# Redesigning a minibinder against a PrcB-like protein

The target is the protease stability complex PrcB-like protein from Actinoplanes xinjiangensis.

Target sequence: MPLVAISPVDSSAIMPGLFLLRTPDEWATQWRRLNYGREPKPELPPVDWDEEVVLFFLLGCRPTTGYRVSIEEVEVLDGELVARVTERRPGDGPTGQALTVPAHAVAIPAADARDSLLLILRVVTDD

Starting binder sequence: VIEAKNLLELIEYLLKEVENDDGKEYDDEVEDPENYYTYRIIFARKLGENEYEIILKVRFRRKRRRRRR

All structures and binding outcomes described here come from computation, not measurement.

## Candidate 1: L56I and R61F

Swapping in L56I and R61F leaves predicted binding about the same. In the binder's third strand, Ile56 keeps the backbone hydrogen bond to target Leu119 but loses leucine's packing against it. The binder's new loop residue Phe61 only grazes target Asp115. The starting design remains the running best.

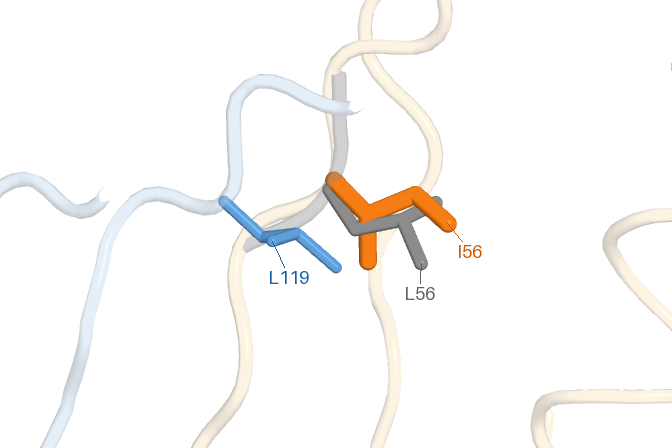
L56I beside target Leu119, with the old side chain in gray, the new one in orange and the target in blue. Each close-up shows one of several predicted models, with close polar atoms joined by dashes; the description keeps to bonds found in a majority of the models.

## Candidate 2: E34D

E34D is computed to be neutral and is not kept. This binder loop residue rests against target Met15 with either acid, so the contact seems not to need glutamate's extra length.

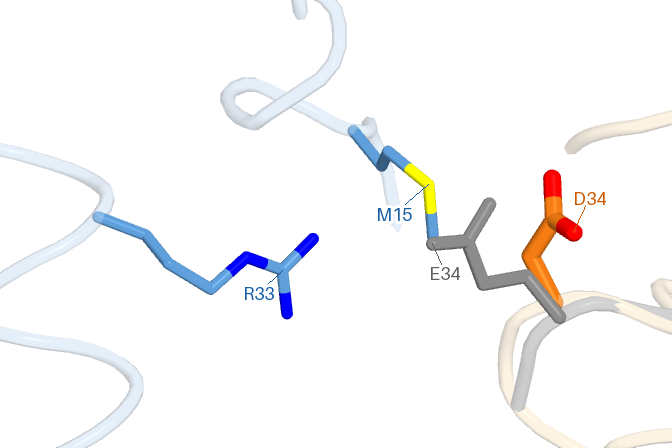
E34D with target Met15 and Arg33.

## Candidate 3: L7F, L15F and L56Y

With L7F, L15F and L56Y, predicted binding is weaker, and all are dropped. In the binder's helix, Phe7 keeps target Phe57 and trades Gly17 for Pro16 and Leu121, while Phe15 stays on target Val123. Binder Tyr56 preserves the contacts with target Leu119.

Nearby, binder Glu12 loses its salt bridge to target Arg62, and binder Ile54 stops packing against target Leu121. The rings may crowd a surface that fits leucine, though no single swap can be blamed.

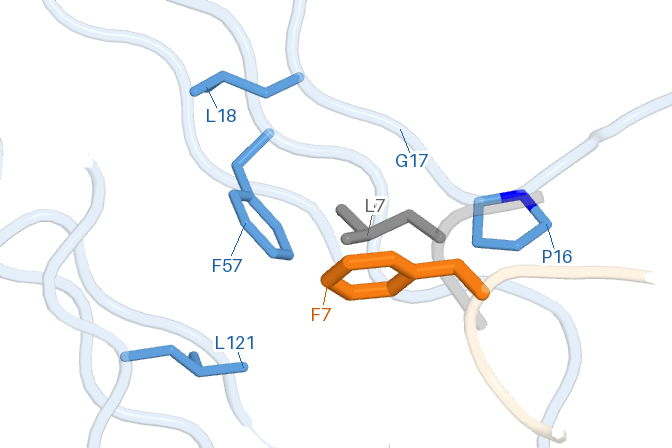
L7F among target Pro16, Gly17, Leu18, Phe57 and Leu121.

## Candidate 4: L8V and Y52E

L8V with Y52E makes little difference to predicted binding, so neither is retained. Binder Val8 stays against target Pro16 and exchanges Gly60 for Leu59, while binder Leu7 picks up target Leu119. In the binder's third strand, Glu52 keeps the hydrogen bond to target Val123, a backbone interaction that needs no ring.

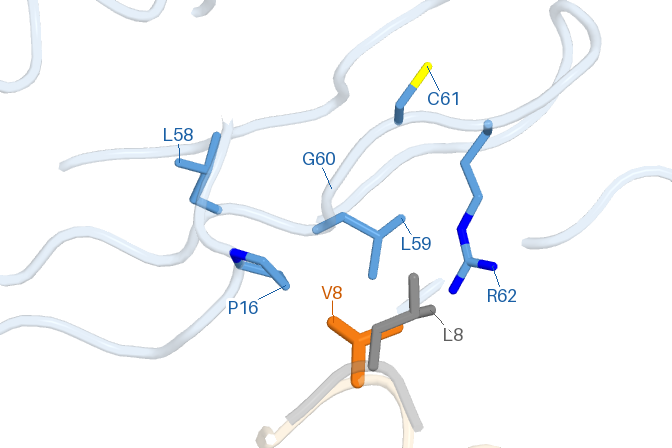
L8V with target Pro16 and Leu58 through Arg62.

## Candidate 5: N35T

N35T is computed to be favorable and enters the running best. Asparagine in this binder loop only brushes target Met15 and Phe19, whereas threonine settles against Phe19. Its methyl-bearing branch probably suits the aromatic ring better than a polar amide does.

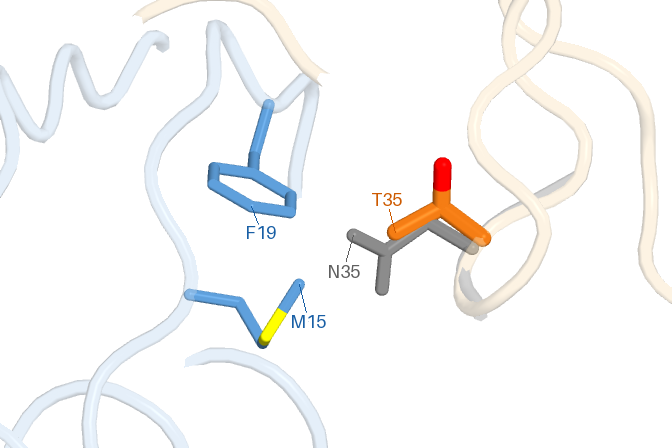
N35T beside target Met15 and Phe19.

## Candidate 6: N50K and R59W

Predicted binding holds level with N50K and R59W, and the running best stands. Lys50, in the loop before the binder's third strand, keeps the backbone bond and packing with target Thr125 and adds a salt bridge to Asp127. Binder Trp59 leans on target Ser116, which arginine only skimmed. Meanwhile, binder Leu8 loses target Gly60.

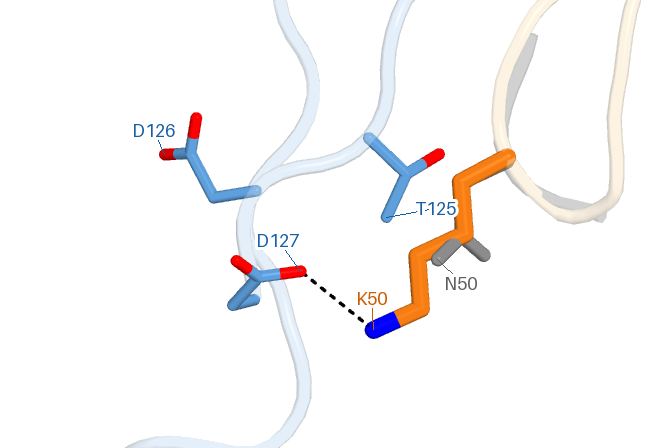
N50K with target Thr125, Asp126 and Asp127.

## Candidate 7: N50K

Alone, N50K also leaves predicted binding essentially unchanged and is set aside. The lysine again reaches target Asp127, and the binder's own Arg62 pairs with target Asp115. Such salt bridges may gain little over leaving the charges in water.

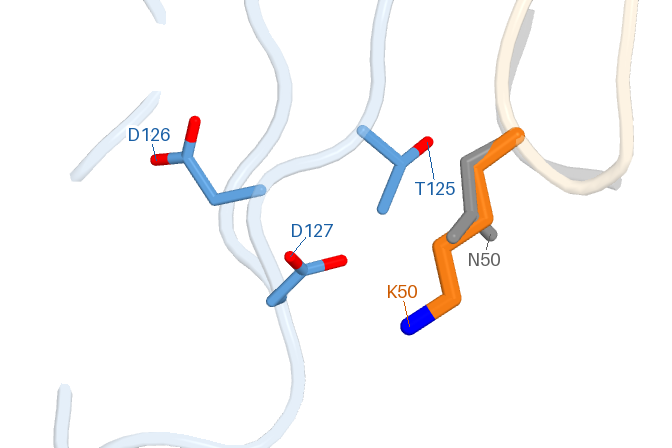
N50K near target Thr125 through Asp127.

## Candidate 8: T35D and I55T

Together, T35D and I55T are computed to be unfavorable and are discarded. Binder Asp35 gives up target Phe19, and Thr55 in the third strand keeps target Leu118 but loses Ile120. Binder Tyr52 and Ile54 also lose their packing against target Val123 and Leu121, respectively. Both swaps put more polar groups opposite hydrophobic residues, so either could be responsible.

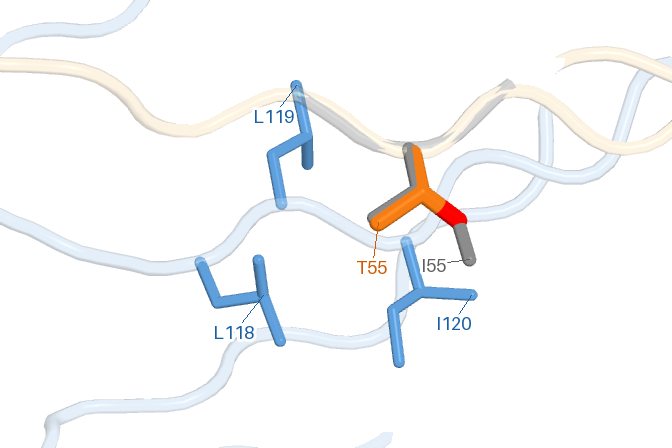
I55T opposite target Leu118, Leu119 and Ile120.

## Candidate 9: N20D, T35G and Y52L

N20D, T35G and Y52L give weaker predicted binding and go no further. Position 20 in the binder's helix has no lasting target contact either way. Binder Gly35 has no side chain to offer target Phe19, and binder Leu52 retains only the backbone bond to target Val123.

The helix's contacts shift toward target Arg62, Arg89 and Val123 and away from Gly17 and Gly60, and binder Glu34 leaves target Met15. Both candidates that remove Thr35 fare worse, which fits a useful role for it, although each carries other swaps.

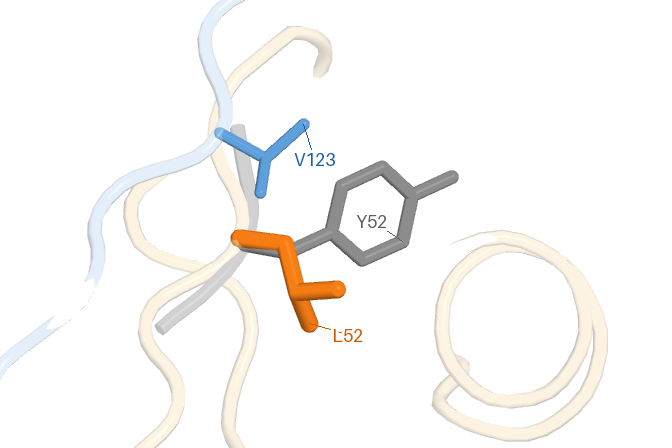
Y52L beside target Val123.

## Candidate 10: L8F and L56H

The pairing of L8F and L56H is computed to be unfavorable and is rejected. Binder Phe8 keeps target Pro16 and moves from Gly60 to Arg62, which loses its salt bridge to binder Glu12. Binder His56 holds the backbone bond to target Leu119, but the packing there passes to binder Val58. Further along, the strand loses its packing against target Leu121 and Val123. A polar imidazole may suit this greasy stretch poorly, but its effect is not isolated.

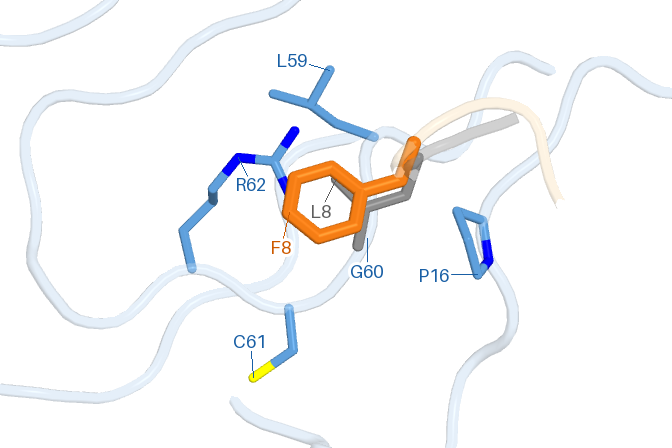
L8F with target Pro16 and Leu59 through Arg62.

## Candidate 11: L8Y, E51G and Y52F

With L8Y, E51G and Y52F, predicted binding hardly moves, and none is adopted. Binder Tyr8 lies against target Pro16 and Arg62, and that arginine again parts from binder Glu12. Binder Gly51 forfeits the salt bridge to target Arg122 and most of the contact with Val124, while binder Phe52 keeps just the backbone bond to target Val123. The contacts do not explain why these losses are tolerated.

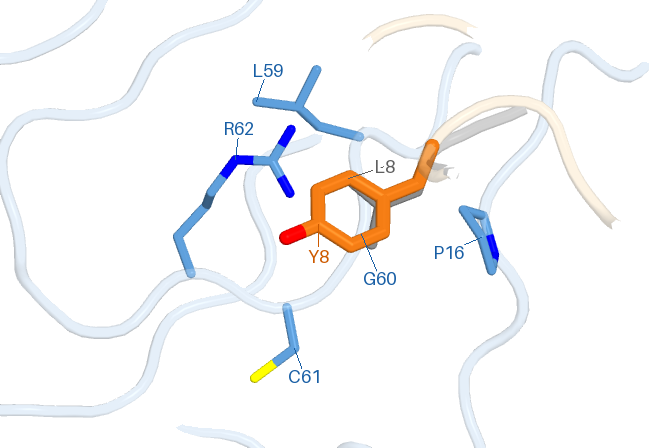
L8Y near target Pro16 and Leu59 through Arg62.

## Candidate 12: L8D and Y37I

L8D and Y37I make predicted binding stronger, and both join Thr35 in the running best. Binder Asp8 still touches target Pro16, but now hydrogen-bonds to the Gly60 backbone and takes over the Arg62 salt bridge from binder Glu12. A short carboxylate plausibly suits a loop offering both backbone and positive charge.

In the binder's second strand, Ile37 meets target Phe19 as tyrosine did. Target Leu18 gains packing from binder Leu7 and a hydrogen bond to its backbone from binder Tyr39, while binder Tyr52 loses its packing against target Val123. Either swap could supply the gain.

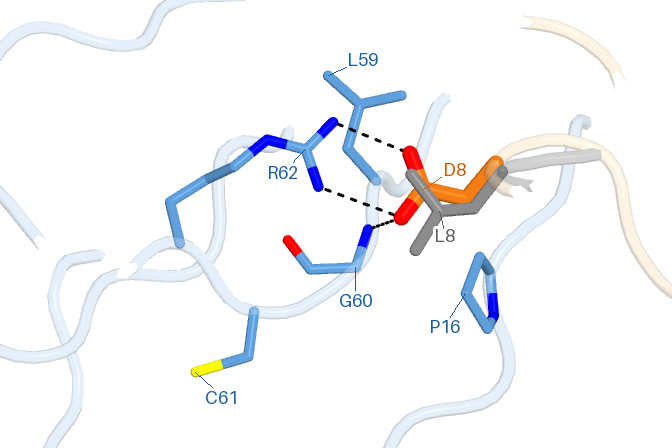
L8D with target Pro16, Leu59, Gly60, Cys61 and Arg62.

## Candidate 13: E34D and R59W

E34D plus R59W is computed to be neutral, leaving the running best in place. Binder Asp34 stays on target Met15, the tryptophan lies across target Asp115 and Ser116, and binder Tyr52 regains its packing against target Val123. Small polar partners may offer an indole little reward.

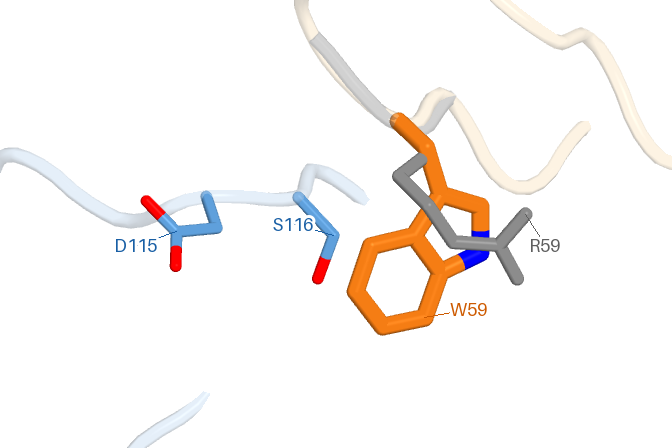
R59W beside target Asp115 and Ser116.

## Candidate 14: E34D

By itself, E34D again has no appreciable effect on predicted binding and is left out. The shorter side chain preserves both the charge and the contact with target Met15.

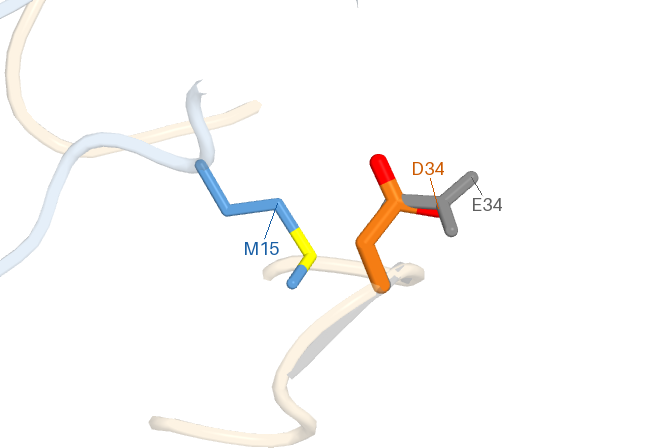
E34D next to target Met15.

## Candidate 15: L15I

Predicted binding is much the same after L15I, which is not taken up. Either isomer on the binder's helix gives target Val123 a hydrophobic partner. Binder Ile54 loses its packing against target Leu121, suggesting that this loss alone does not explain the earlier setbacks.

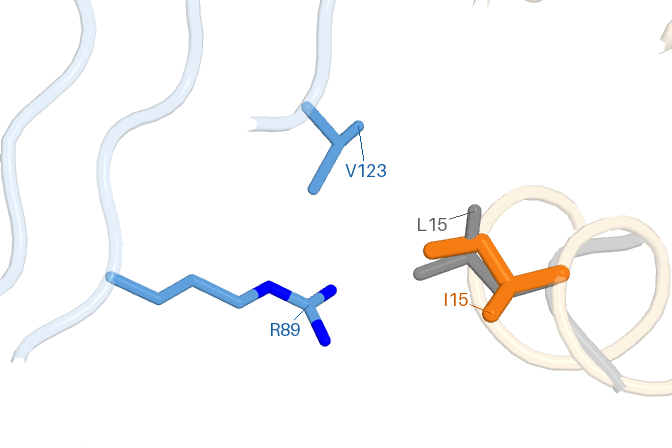
L15I with target Arg89 and Val123.

## Candidate 16: N50K

On the current running best, N50K is computed to be neutral and is passed over. Binder Lys50 maintains the backbone bond and packing with target Thr125, this time without bridging to Asp127. Binder Arg62 comes to rest against target Asp115, to no evident benefit.

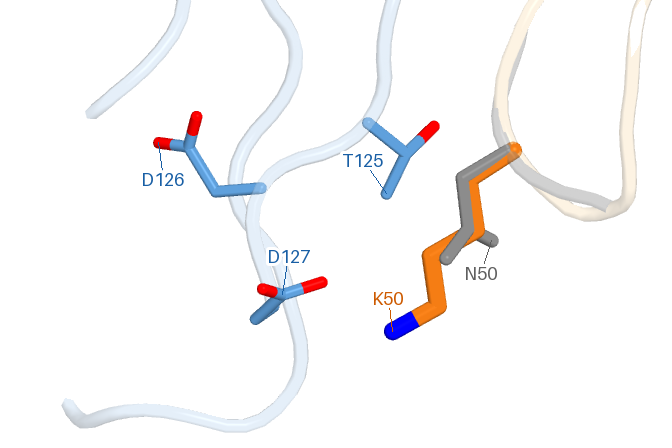
N50K alongside target Thr125, Asp126 and Asp127.

## Candidate 17: E34D, N50K and R59W

Combining E34D, N50K and R59W leaves predicted binding about where it was, so the running best holds. Binder Asp34 keeps target Met15, the lysine bridges to target Asp127, and the tryptophan meets target Ser116. Once more, added contacts bring no computed advantage.

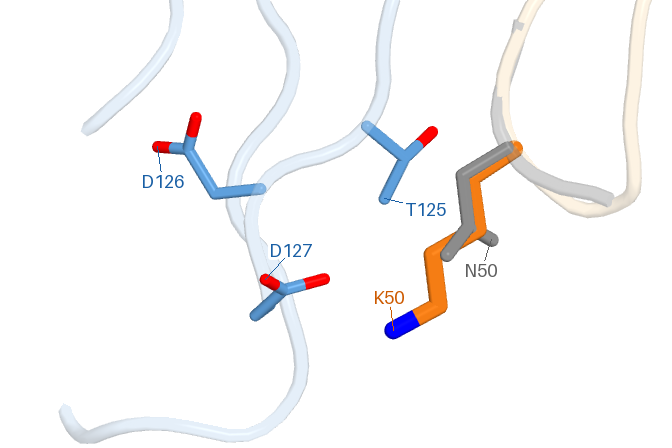
N50K and target Thr125 through Asp127.

## Candidate 18: L15I, D22P and N50K

With L15I, D22P and N50K, predicted binding is stronger, and all are kept. Binder Ile15 and Lys50 preserve the contacts with target Val123 and Thr125, respectively, while binder Ile54 loses its packing against target Leu121. Position 22, in a binder loop, makes no persistent target contact before or after.

The contacts therefore do not explain the gain. L15I and N50K are each neutral alone, so proline may help by stiffening the loop, but D22P is never isolated and the swaps could act jointly.

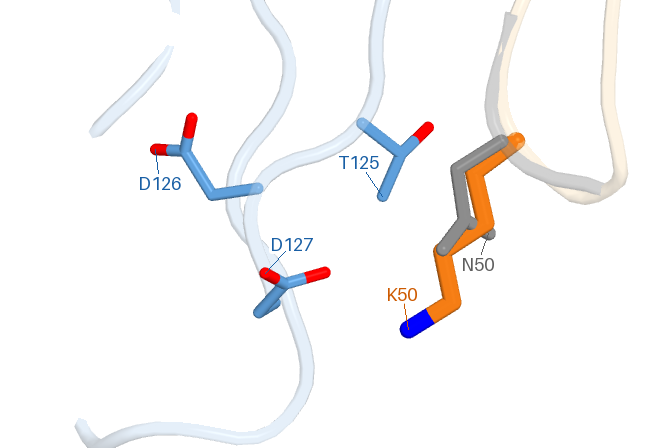
N50K shown with target Thr125, Asp126 and Asp127.

## What this target wants from a binder

Candidate 18 is the overall best, carrying L8D, L15I, D22P, N35T, Y37I and N50K. Its predicted binding is far stronger than the starting design's, and its interface is modelled with confidence.

Final binder sequence: VIEAKNLDELIEYLIKEVENDPGKEYDDEVEDPETYITYRIIFARKLGEKEYEIILKVRFRRKRRRRRR

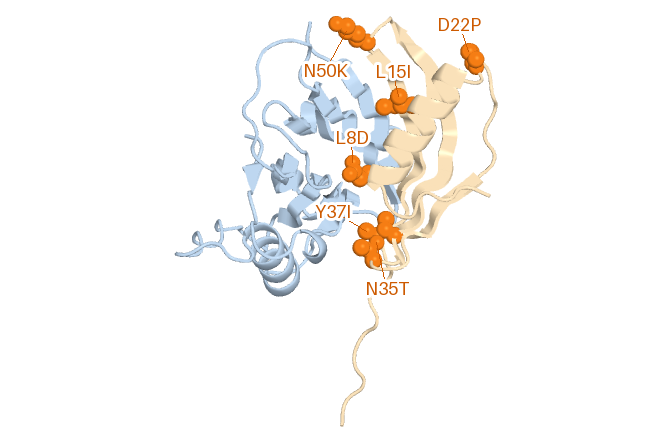
The final complex, with the target in pale blue, the binder in pale orange and side chains that differ from the start as orange spheres.

The predictions favor a binder that pairs its backbone, through the even positions from 50 to 60, with the target stretch from Thr125 back to Asp115. Hydrophobic side chains flank this pairing: binder Ile55 against target Leu118 and Ile120, Leu56 against target Leu119, and Phe60 against target Phe19, Leu20 and Leu117. The binder's helix adds aliphatic residues at 7, 11 and 15, facing target Phe57, Leu121 and Val123.

The clearest single preference is threonine at binder position 35, against target Phe19. Aspartate at 8, facing target Gly60 and Arg62, is favored together with isoleucine at 37, as is proline at 22 together with Ile15 and Lys50. Binder Glu12, Glu51 and Lys57 pair with target Arg89, Arg122 and Glu80, though the Glu51 bridge appears dispensable.

The combinations to avoid, by these predictions, put rings at binder positions 7, 15 and 56 at once, replace Thr35 with aspartate or glycine, or bring polar side chains to 55 or 56. Adding only a salt bridge at 50 or extra bulk at 59 is not expected to strengthen binding.